What does the starting design look like, and how does it sit on its target? The target is a PE domain-containing protein from Microbacterium, and the sequence shown may be only one domain of it. The surface considered here is mostly helical, rich in alanine and leucine with a few aromatic rings, and is flanked by a loop running from Ile36 to Asp46. The binder is a 65-residue miniprotein with three helices. Its starting version has no settled placement on the target, so its contacts cannot be read with any trust. Every structure and every binding effect described here is computed; none is measured.

Target sequence: MSDVVVNIDVITDDAENMWEDASERLIDAKGALPEIATPDFSSAFDAAALSAAYNGAVKALSAYLDGGSTEFLKFEKNLLEAAIVYGEAHGMTDAEIAALEGEIDV

Starting design: MSAEELQRLIKKAGTDPESLTPDELGDLADFVYDKSMNSEDLSPDEREGVTDFHSLVAEPAEALN

This is the structural model for those sequences.
Amino acid sequence: MSDVVVNIDVITDDAENMWEDASERLIDAKGALPEIATPDFSSAFDAAALSAAYNGAVKALSAYLDGGSTEFLKFEKNLLEAAIVYGEAHGMTDAEIAALEGEIDV
Amino acid sequence: MSAEELQRLIKKAGTDPESLTPDELGDLADFVYDKSMNSEDLSPDEREGVTDFHSLVAEPAEALN
Repeated sequence: MSDVVVNIDVITDDAENMWEDASERLIDAKGALPEIATPDFSSAFDAAALSAAYNGAVKALSAYLDGGSTEFLKFEKNLLEAAIVYGEAHGMTDAEIAALEGEIDV
Repeated sequence: MSAEELQRLIKKAGTDPESLTPDELGDLADFVYDKSMNSEDLSPDEREGVTDFHSLVAEPAEALN
């Protein structure tokens, strides 16, 4: 253990930067989704399956984006929890730990 | 993708969209994209809309890179 150095600041920064960037991309996509013109499939071919698949996918994407990018935030939460456990063992201050815990909680 | 899998995903997305995984969402989006690009009946604007939507589905995967 003492022969392996893990830089807690790097782990914490990586988690915040990677997942915050991913979350911002998904928030931007949430704003872009209503701007996409909805295709009218009813006149082109056998539209029932195509329309149902498109409308279902739009619903699923909207729910995913409205969930605050839940899948990506789960990864950030897991990394931040690991950073807290490691930081407690290696001298992270109470204020630093509280700040990280606040980013995990809703 | 089989017709049975497609019907499963359509029903799942219609009744419980929050339960779709990113892979399942990607499969539906790929189906719509492939079907639309092989259609001669869609206008250029409609094809652009389908392409734009397909790109938005890909954002979660690219955000992890």

## Mutant 1: S39A/L56F

Does the S39A/L56F mutant retain, exceed or fall short of the predicted binding of the working design, which is for now the starting design?

Result: It is predicted to fall short. Ser39 sits in a loop of the binder and Leu56 in its third helix. Neither the working design nor the mutant settles into a trustworthy pose, so no contacts explain the drop. The working design stays as it is.

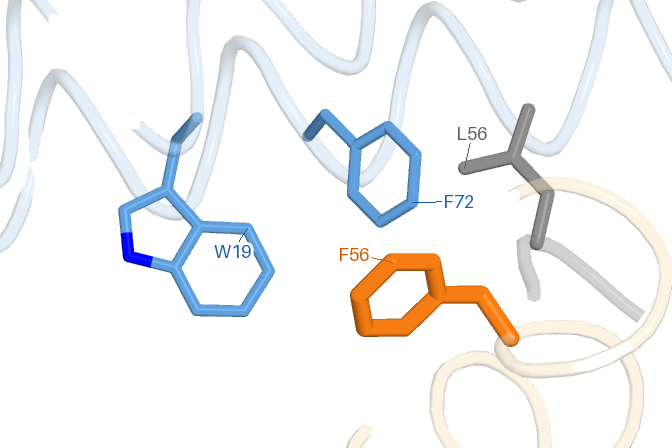
Close-up of L56F, with the old side chain in gray, the new one in orange and target residues Trp19 and Phe72 in blue; the old binder is laid onto the new pose. Only one of the repeated predictions is pictured each time, with dashes for its possible hydrogen bonds; a bond that most other predictions lack is treated as absent in the text.

## Mutant 2: E18D/E46D

Do E18D and E46D together raise, lower or preserve predicted binding to the target?

Result: They raise it, and both mutations are carried forward. The design now has a readable pose. Binder Asp46, at the third helix, rests against target Pro39 and Asp40, and its side chain hydrogen-bonds to the backbone of Asp40. Binder Asp18, in a loop, only grazes target Ala63. Both mutations shorten an acid while keeping its charge. The shorter reach may suit the loop at Asp46, but the pair is not tested apart.

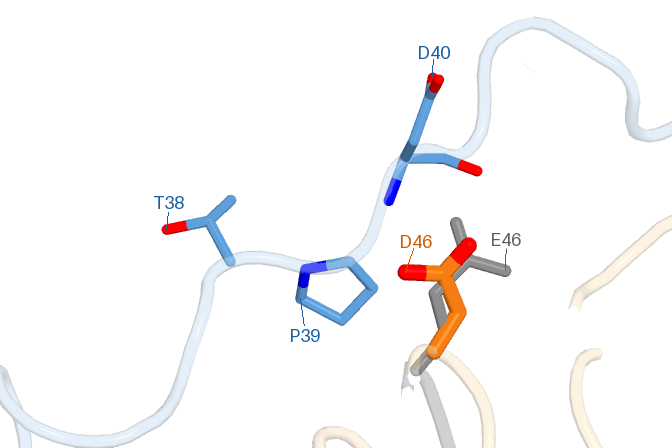
Close-up of E46D with target residues Thr38, Pro39 and Asp40.

## Mutant 3: P17M/L25W/L28M/P60F

In what direction, if any, do P17M, L25W, L28M and P60F move predicted binding?

Result: Downward, by a large margin, and the working design is kept. In that design, binder Pro17 lies on target Lys59 and Ala60, Leu25 on Ala57 and Leu61, Leu28 on Ala53 and Ala57, and Pro60 on Leu61 and Leu65. The mutant has no dependable pose, so its replacement contacts are unknown. One likely reason is size: Trp and Phe are much bulkier than the Leu and Pro they replace. Four mutations arrive together, so none can be blamed alone.

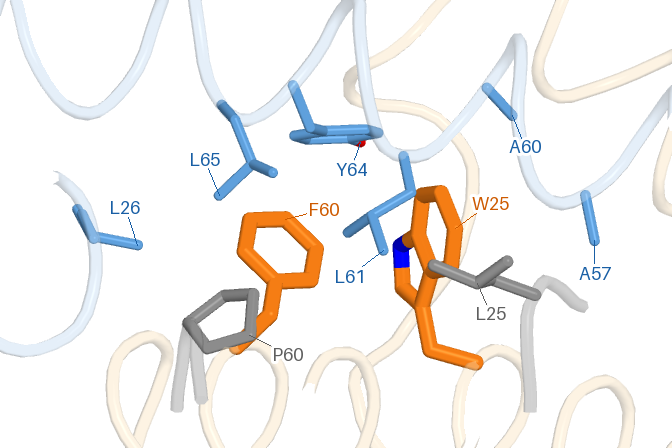
Close-up of L25W and P60F with target residues Leu26, Ala57, Ala60, Leu61, Tyr64 and Leu65.

## Mutant 4: V57Y

Claim: the V57Y mutant is predicted to bind better than the working design. Agree or disagree?

Result: Disagree; it is predicted to bind worse, and Val57 stays. This third-helix residue makes only light contact with target Leu61, and Tyr57 does the same. The mutation acts alone, so the loss belongs to it, but the listed contacts do not show why.

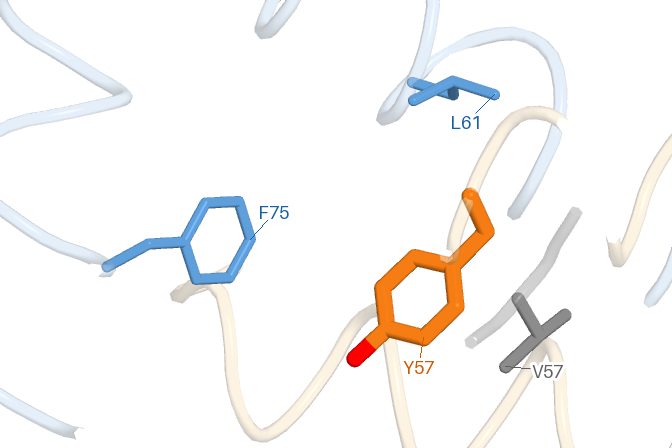
Close-up of V57Y with target residues Leu61 and Phe75.

## Mutant 5: A13L/L25F/E62L/L64T

Does the A13L/L25F/E62L/L64T mutant retain, exceed or fall short of the working design's predicted binding?

Result: It falls far short in the prediction and is set aside. In the working design, Ala13 of the first helix sits against target Gly56, and Leu25 of the second covers Ala57 and Leu61. On the third helix, Glu62 lightly meets target Arg25, while Leu64 lies on Tyr64, Gly68 and Phe72. The mutant's pose is not trustworthy. Thr64 is smaller and more polar than Leu, which probably suits those rings less well, though the four changes cannot be separated.

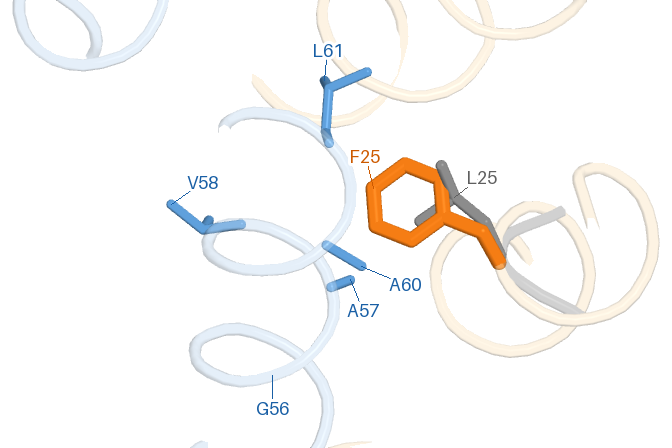
Close-up of L25F with target residues Gly56, Ala57, Val58, Ala60 and Leu61, the mutant being laid onto the earlier design's pose.

## Mutant 6: A63N/L64R

Do A63N and L64R raise, lower or preserve predicted binding?

Result: They lower it, so the working design does not change. Its Ala63 touches target Leu26, and its Leu64 lies on target Tyr64, Gly68 and Phe72. Again the mutant gives no reliable pose. The plausible reason is polarity: Asn and charged Arg replace two greasy side chains on a largely greasy patch. How much each contributes is unknown.

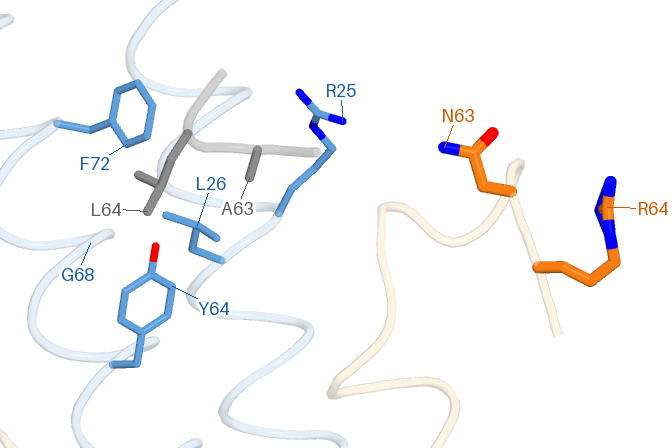
Close-up of L64R and A63N with target residues Arg25, Leu26, Tyr64, Gly68 and Phe72, the mutant being laid onto the earlier design's pose.

## Mutant 7: V32I/A63G

In what direction, if any, do V32I and A63G move predicted binding?

Result: Downward, and neither is kept. Val32, on the second helix, nestles against target Leu50, Ala53 and Tyr54, while Ala63 meets Leu26. The mutant's own contacts cannot be read. One mutation adds bulk and the other removes a side chain, and nothing here shows which matters more.

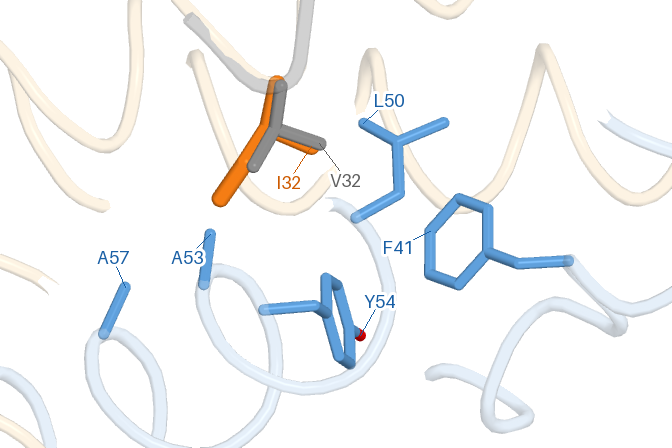
Close-up of V32I with target residues Phe41, Leu50, Ala53, Tyr54 and Ala57.

## Mutant 8: L64I

Claim: the L64I mutant is predicted to be a better binder than the working design. Agree or disagree?

Result: Disagree; the two are predicted to be about equal, and Leu64 is retained. Ile64 still covers target Tyr64 and Phe72 but gives up the contact with Gly68. Leu and Ile are similar in size and equally greasy, which probably explains why so little changes.

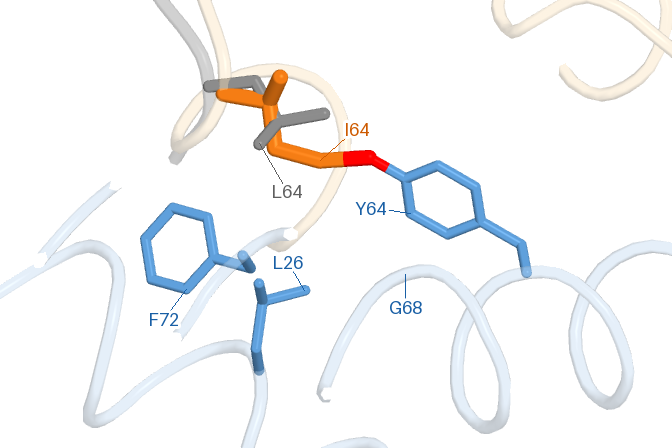
Close-up of L64I with target residues Leu26, Tyr64, Gly68 and Phe72.

## Mutant 9: P22L

Does the P22L mutant retain, exceed or fall short of the working design's predicted binding?

Result: It exceeds it, and Leu22 joins the working design. Pro22, on the second helix, has no steady contact with the target. Leu22 lies against target Tyr64 and also hydrogen-bonds to it through the binder's backbone. Elsewhere, binder Ala63 gains contact with target Ala22. This mutation is made alone, so the predicted gain is its own; a larger greasy side chain beside an aromatic ring is a likely part of it.

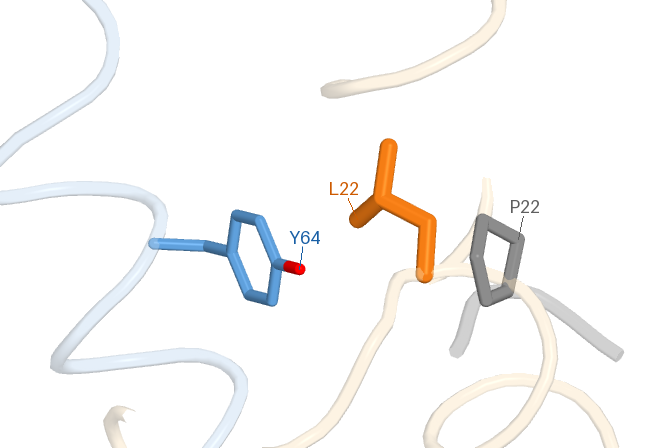
Close-up of P22L with target residue Tyr64.

## Mutant 10: P60R

Does P60R raise, lower or preserve predicted binding?

Result: It lowers it greatly, and Pro60 stays. In the working design this third-helix residue rests on target Leu61. With Arg60 the pose is no longer dependable. Because the mutation stands alone, the loss is traceable to it, and a positive charge facing a greasy leucine is the probable cause.

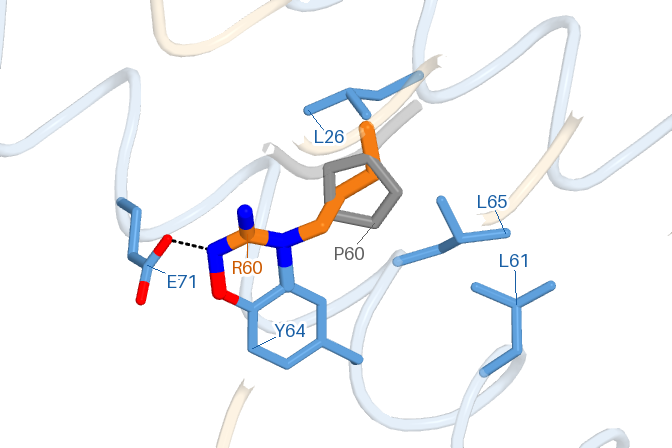
Close-up of P60R with target residues Leu26, Leu61, Tyr64, Leu65 and Glu71.

## Mutant 11: G14H/P17F/S36E/L42V

In what direction, if any, do G14H, P17F, S36E and L42V move predicted binding?

Result: Downward, and by a lot; the working design is untouched. There, Gly14 lightly meets target Lys59, Pro17 lies on Lys59 and Ala60, Ser36 brushes Phe41 and Leu50, and Leu42 sits on Phe41. The mutant offers no trustworthy contacts to compare. Glu36 would bring a charge near greasy Phe41 and Leu50, a possible reason, but the four mutations are not separated.

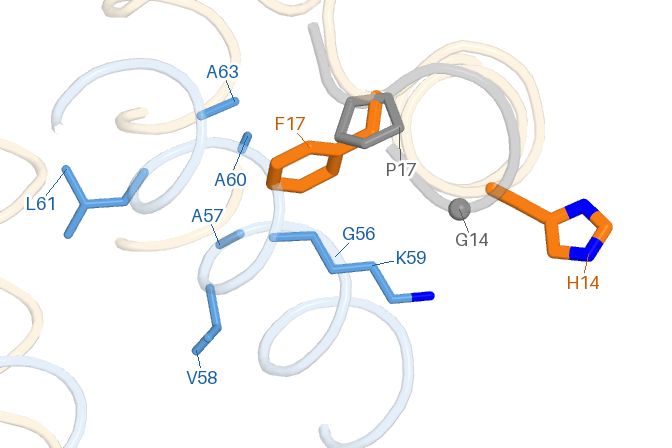
Close-up of P17F and G14H with target residues Gly56, Ala57, Val58, Lys59, Ala60, Leu61 and Ala63, the mutant being laid onto the earlier design's pose.

## Mutant 12: A3R/D52K

Claim: the A3R/D52K mutant is predicted to bind better than the working design. Agree or disagree?

Result: Agree; it is predicted to bind better, and both mutations are adopted. Ala3, on the first helix, has no steady contact, whereas Arg3 forms a salt bridge with the target's Asp46. On the third helix, Lys52 rests on target Ile36 just as Asp52 does. Binder Ala63 also gains contact with target Arg25. The new pairing of opposite charges probably helps, though the two mutations come together.

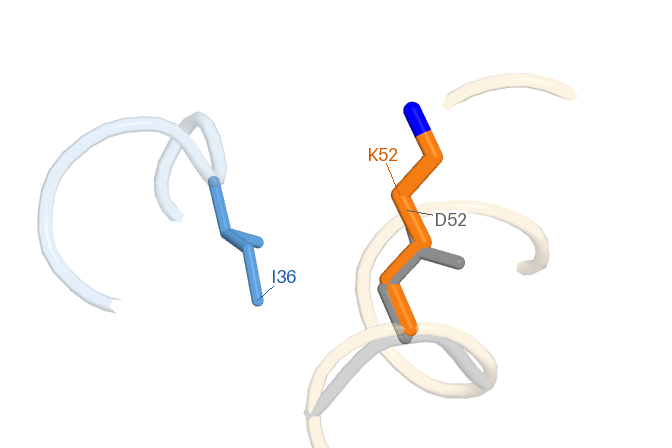
Close-up of D52K with target residue Ile36.

## Mutant 13: G14N

Does the G14N mutant retain, exceed or fall short of the working design's predicted binding?

Result: It roughly retains it, and Gly14 stays for now. Gly14 hydrogen-bonds to target Lys59 through its backbone. Asn14 instead uses its side chain to bond to the backbone of Ala52, and also bonds to Lys59. Meanwhile binder Leu28 loses its contact with target Ala53. The new polar contacts may simply offset that loss.

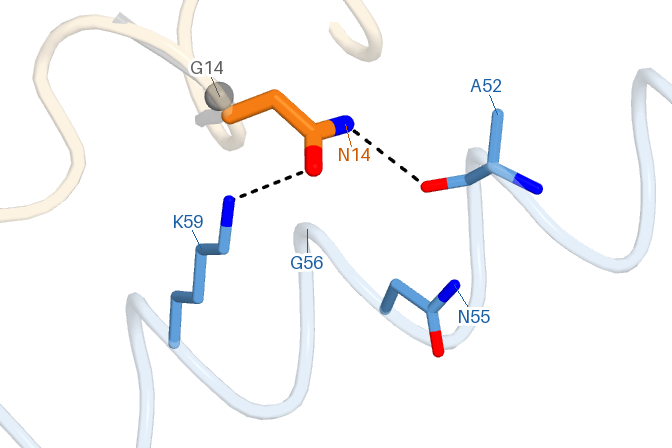
Close-up of G14N with target residues Ala52, Asn55, Gly56 and Lys59.

## Mutant 14: D45S/V50A/K52D/E62G

Do D45S, V50A, K52D and E62G raise, lower or preserve predicted binding?

Result: They lower it, and none is kept. All four positions are on the third helix. Val50 lies on target Pro39 and Phe41, but Ala50 only skims Pro39. Glu62 has a salt bridge with target Arg25; Gly62 keeps just a backbone hydrogen bond to it. Position 52 meets Ile36 either way, and position 45 has no steady contact before or after. Pro60 gains Leu65, while Phe31 loses Ala49 and Val32 loses Phe41. Less greasy surface at position 50 may contribute, but the changes are pooled.

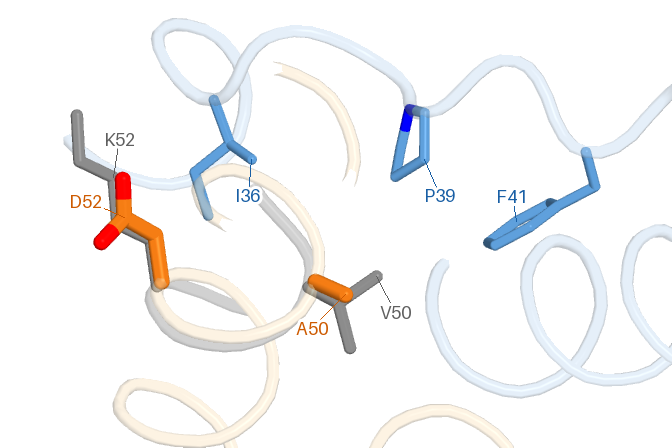
Close-up of V50A and K52D with target residues Ile36, Pro39 and Phe41.

## Mutant 15: G49K/V50N

In what direction, if any, do G49K and V50N move predicted binding?

Result: Sharply downward, so the working design stands. Gly49 lightly meets target Ile36 and Pro39. Lys49 gains contact with Ile36 and Ala37 and a side-chain hydrogen bond to the backbone of Ala37. Asn50, however, loses Val50's hold on Phe41 and only skims Pro39 and Tyr54. The whole binder shifts, and Arg3 loses its salt bridge with target Asp46. Polar Asn is probably a poor stand-in for greasy Val, yet the pair is not tested apart.

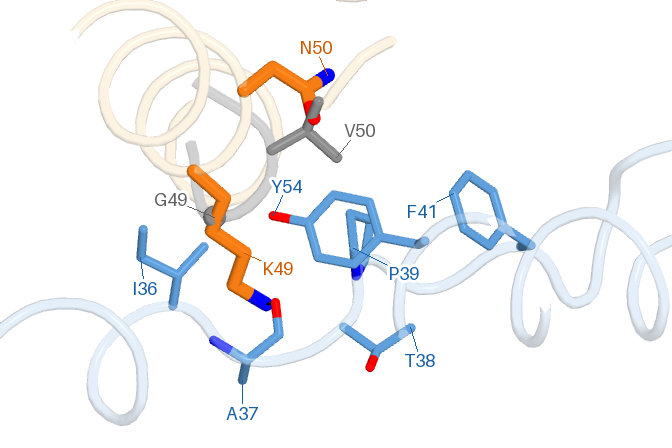
Close-up of G49K and V50N with target residues Ile36, Ala37, Thr38, Pro39, Phe41 and Tyr54.

## Mutant 16: F31A/A63L

Claim: the F31A/A63L mutant is predicted to be a better binder than the working design. Agree or disagree?

Result: Disagree; it is predicted to bind far worse, and it is dropped. Phe31, on the second helix, covers target Ala49, Leu50 and Ala53, while Ala31 has no steady contact. Leu63 keeps Ala63's contacts with Ala22, Arg25 and Leu26 and adds Phe72. The binder shifts and the Arg3 salt bridge disappears. Losing the large ring at position 31 is the likelier cause, since position 63 gains contact, but this remains an inference.

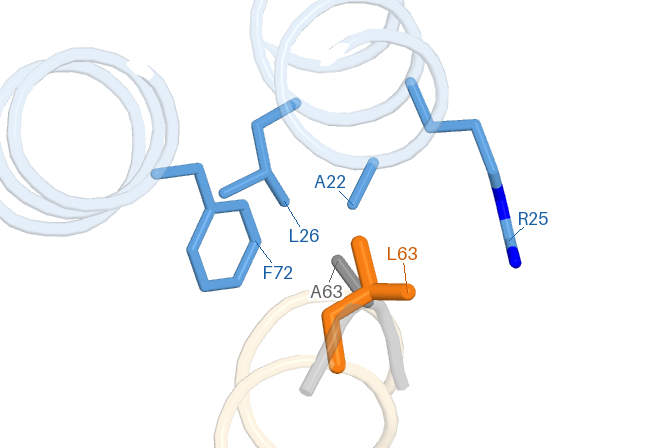
Close-up of A63L with target residues Ala22, Arg25, Leu26 and Phe72.

## Mutant 17: G14N/G49S/P60V/A63I

Does the G14N/G49S/P60V/A63I mutant retain, exceed or fall short of the working design's predicted binding?

Result: It exceeds it, and all four mutations are carried forward. Asn14 bonds to the backbone of target Ala52 and to Lys59. Ser49 rests on Pro39, and its side chain hydrogen-bonds to the backbone of Ala37. Val60 reaches Leu26, Leu61 and Leu65, where Pro60 meets only Leu61. Ile63 keeps Ala63's contacts and adds Phe72. Some contacts vanish, including Leu28 with Ala53. Extra greasy contact at positions 60 and 63 is a plausible reason, but credit is shared.

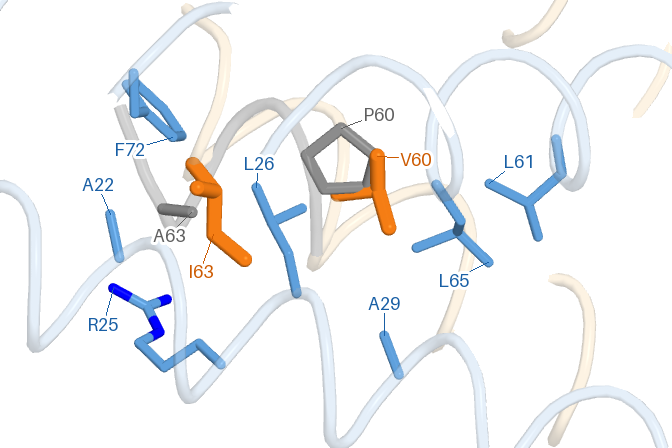
Close-up of A63I and P60V with target residues Ala22, Arg25, Leu26, Ala29, Leu61, Leu65 and Phe72.

## The best design

Which design comes out on top? It is the G14N/G49S/P60V/A63I mutant, which also carries E18D, E46D, P22L, A3R and D52K. It is predicted to bind far better than the starting design, and its modelled pose is confident.

Final design: MSREELQRLIKKANTDPDSLTLDELGDLADFVYDKSMNSEDLSPDDRESVTKFHSLVAEVAEILN

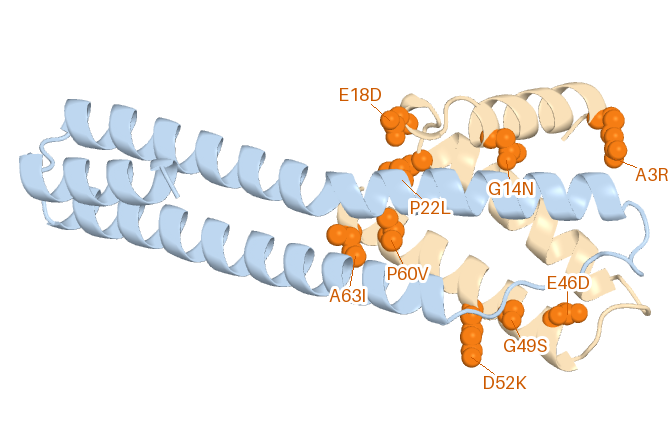
The whole final complex, with the target in pale blue, the binder in pale orange and the side chains that differ from the start as orange spheres.

## What this target wants from a binder

Which positions carry the interface? In the final model, greasy residues do most of the work: Leu25, Phe31 and Val32 on the second helix, and Val50, Phe53, Leu56, Val60, Ile63 and Leu64 on the third. They cover the target's alanines, leucines and aromatic rings.

What side chain does each position need? The predictions favor Leu over Pro at position 22, and Leu or Ile about equally at 64. Position 60 favors a modest greasy residue: Arg alone is predicted to be very harmful, Phe appears only in a failing group, and Val in a successful one. Ile63 also belongs to that successful group. Around the rim, charge and polarity find partners: Arg3 with target Asp46, Glu59 and Glu62 with target Arg25, and Asp46 and Ser49 with the loop backbone. Asn14 is neutral alone, so it is best seen as tolerated.

What should be avoided? The predictions disfavor Tyr at position 57. With less certainty, because the mutations come in groups, they also count against bulkier aromatics at 25, polar or trimmed residues at 50, loss of the ring at 31, and polar replacements at 63 and 64. More contact is not enough by itself: Lys49 and Leu63 both gain some in mutants predicted to bind far worse.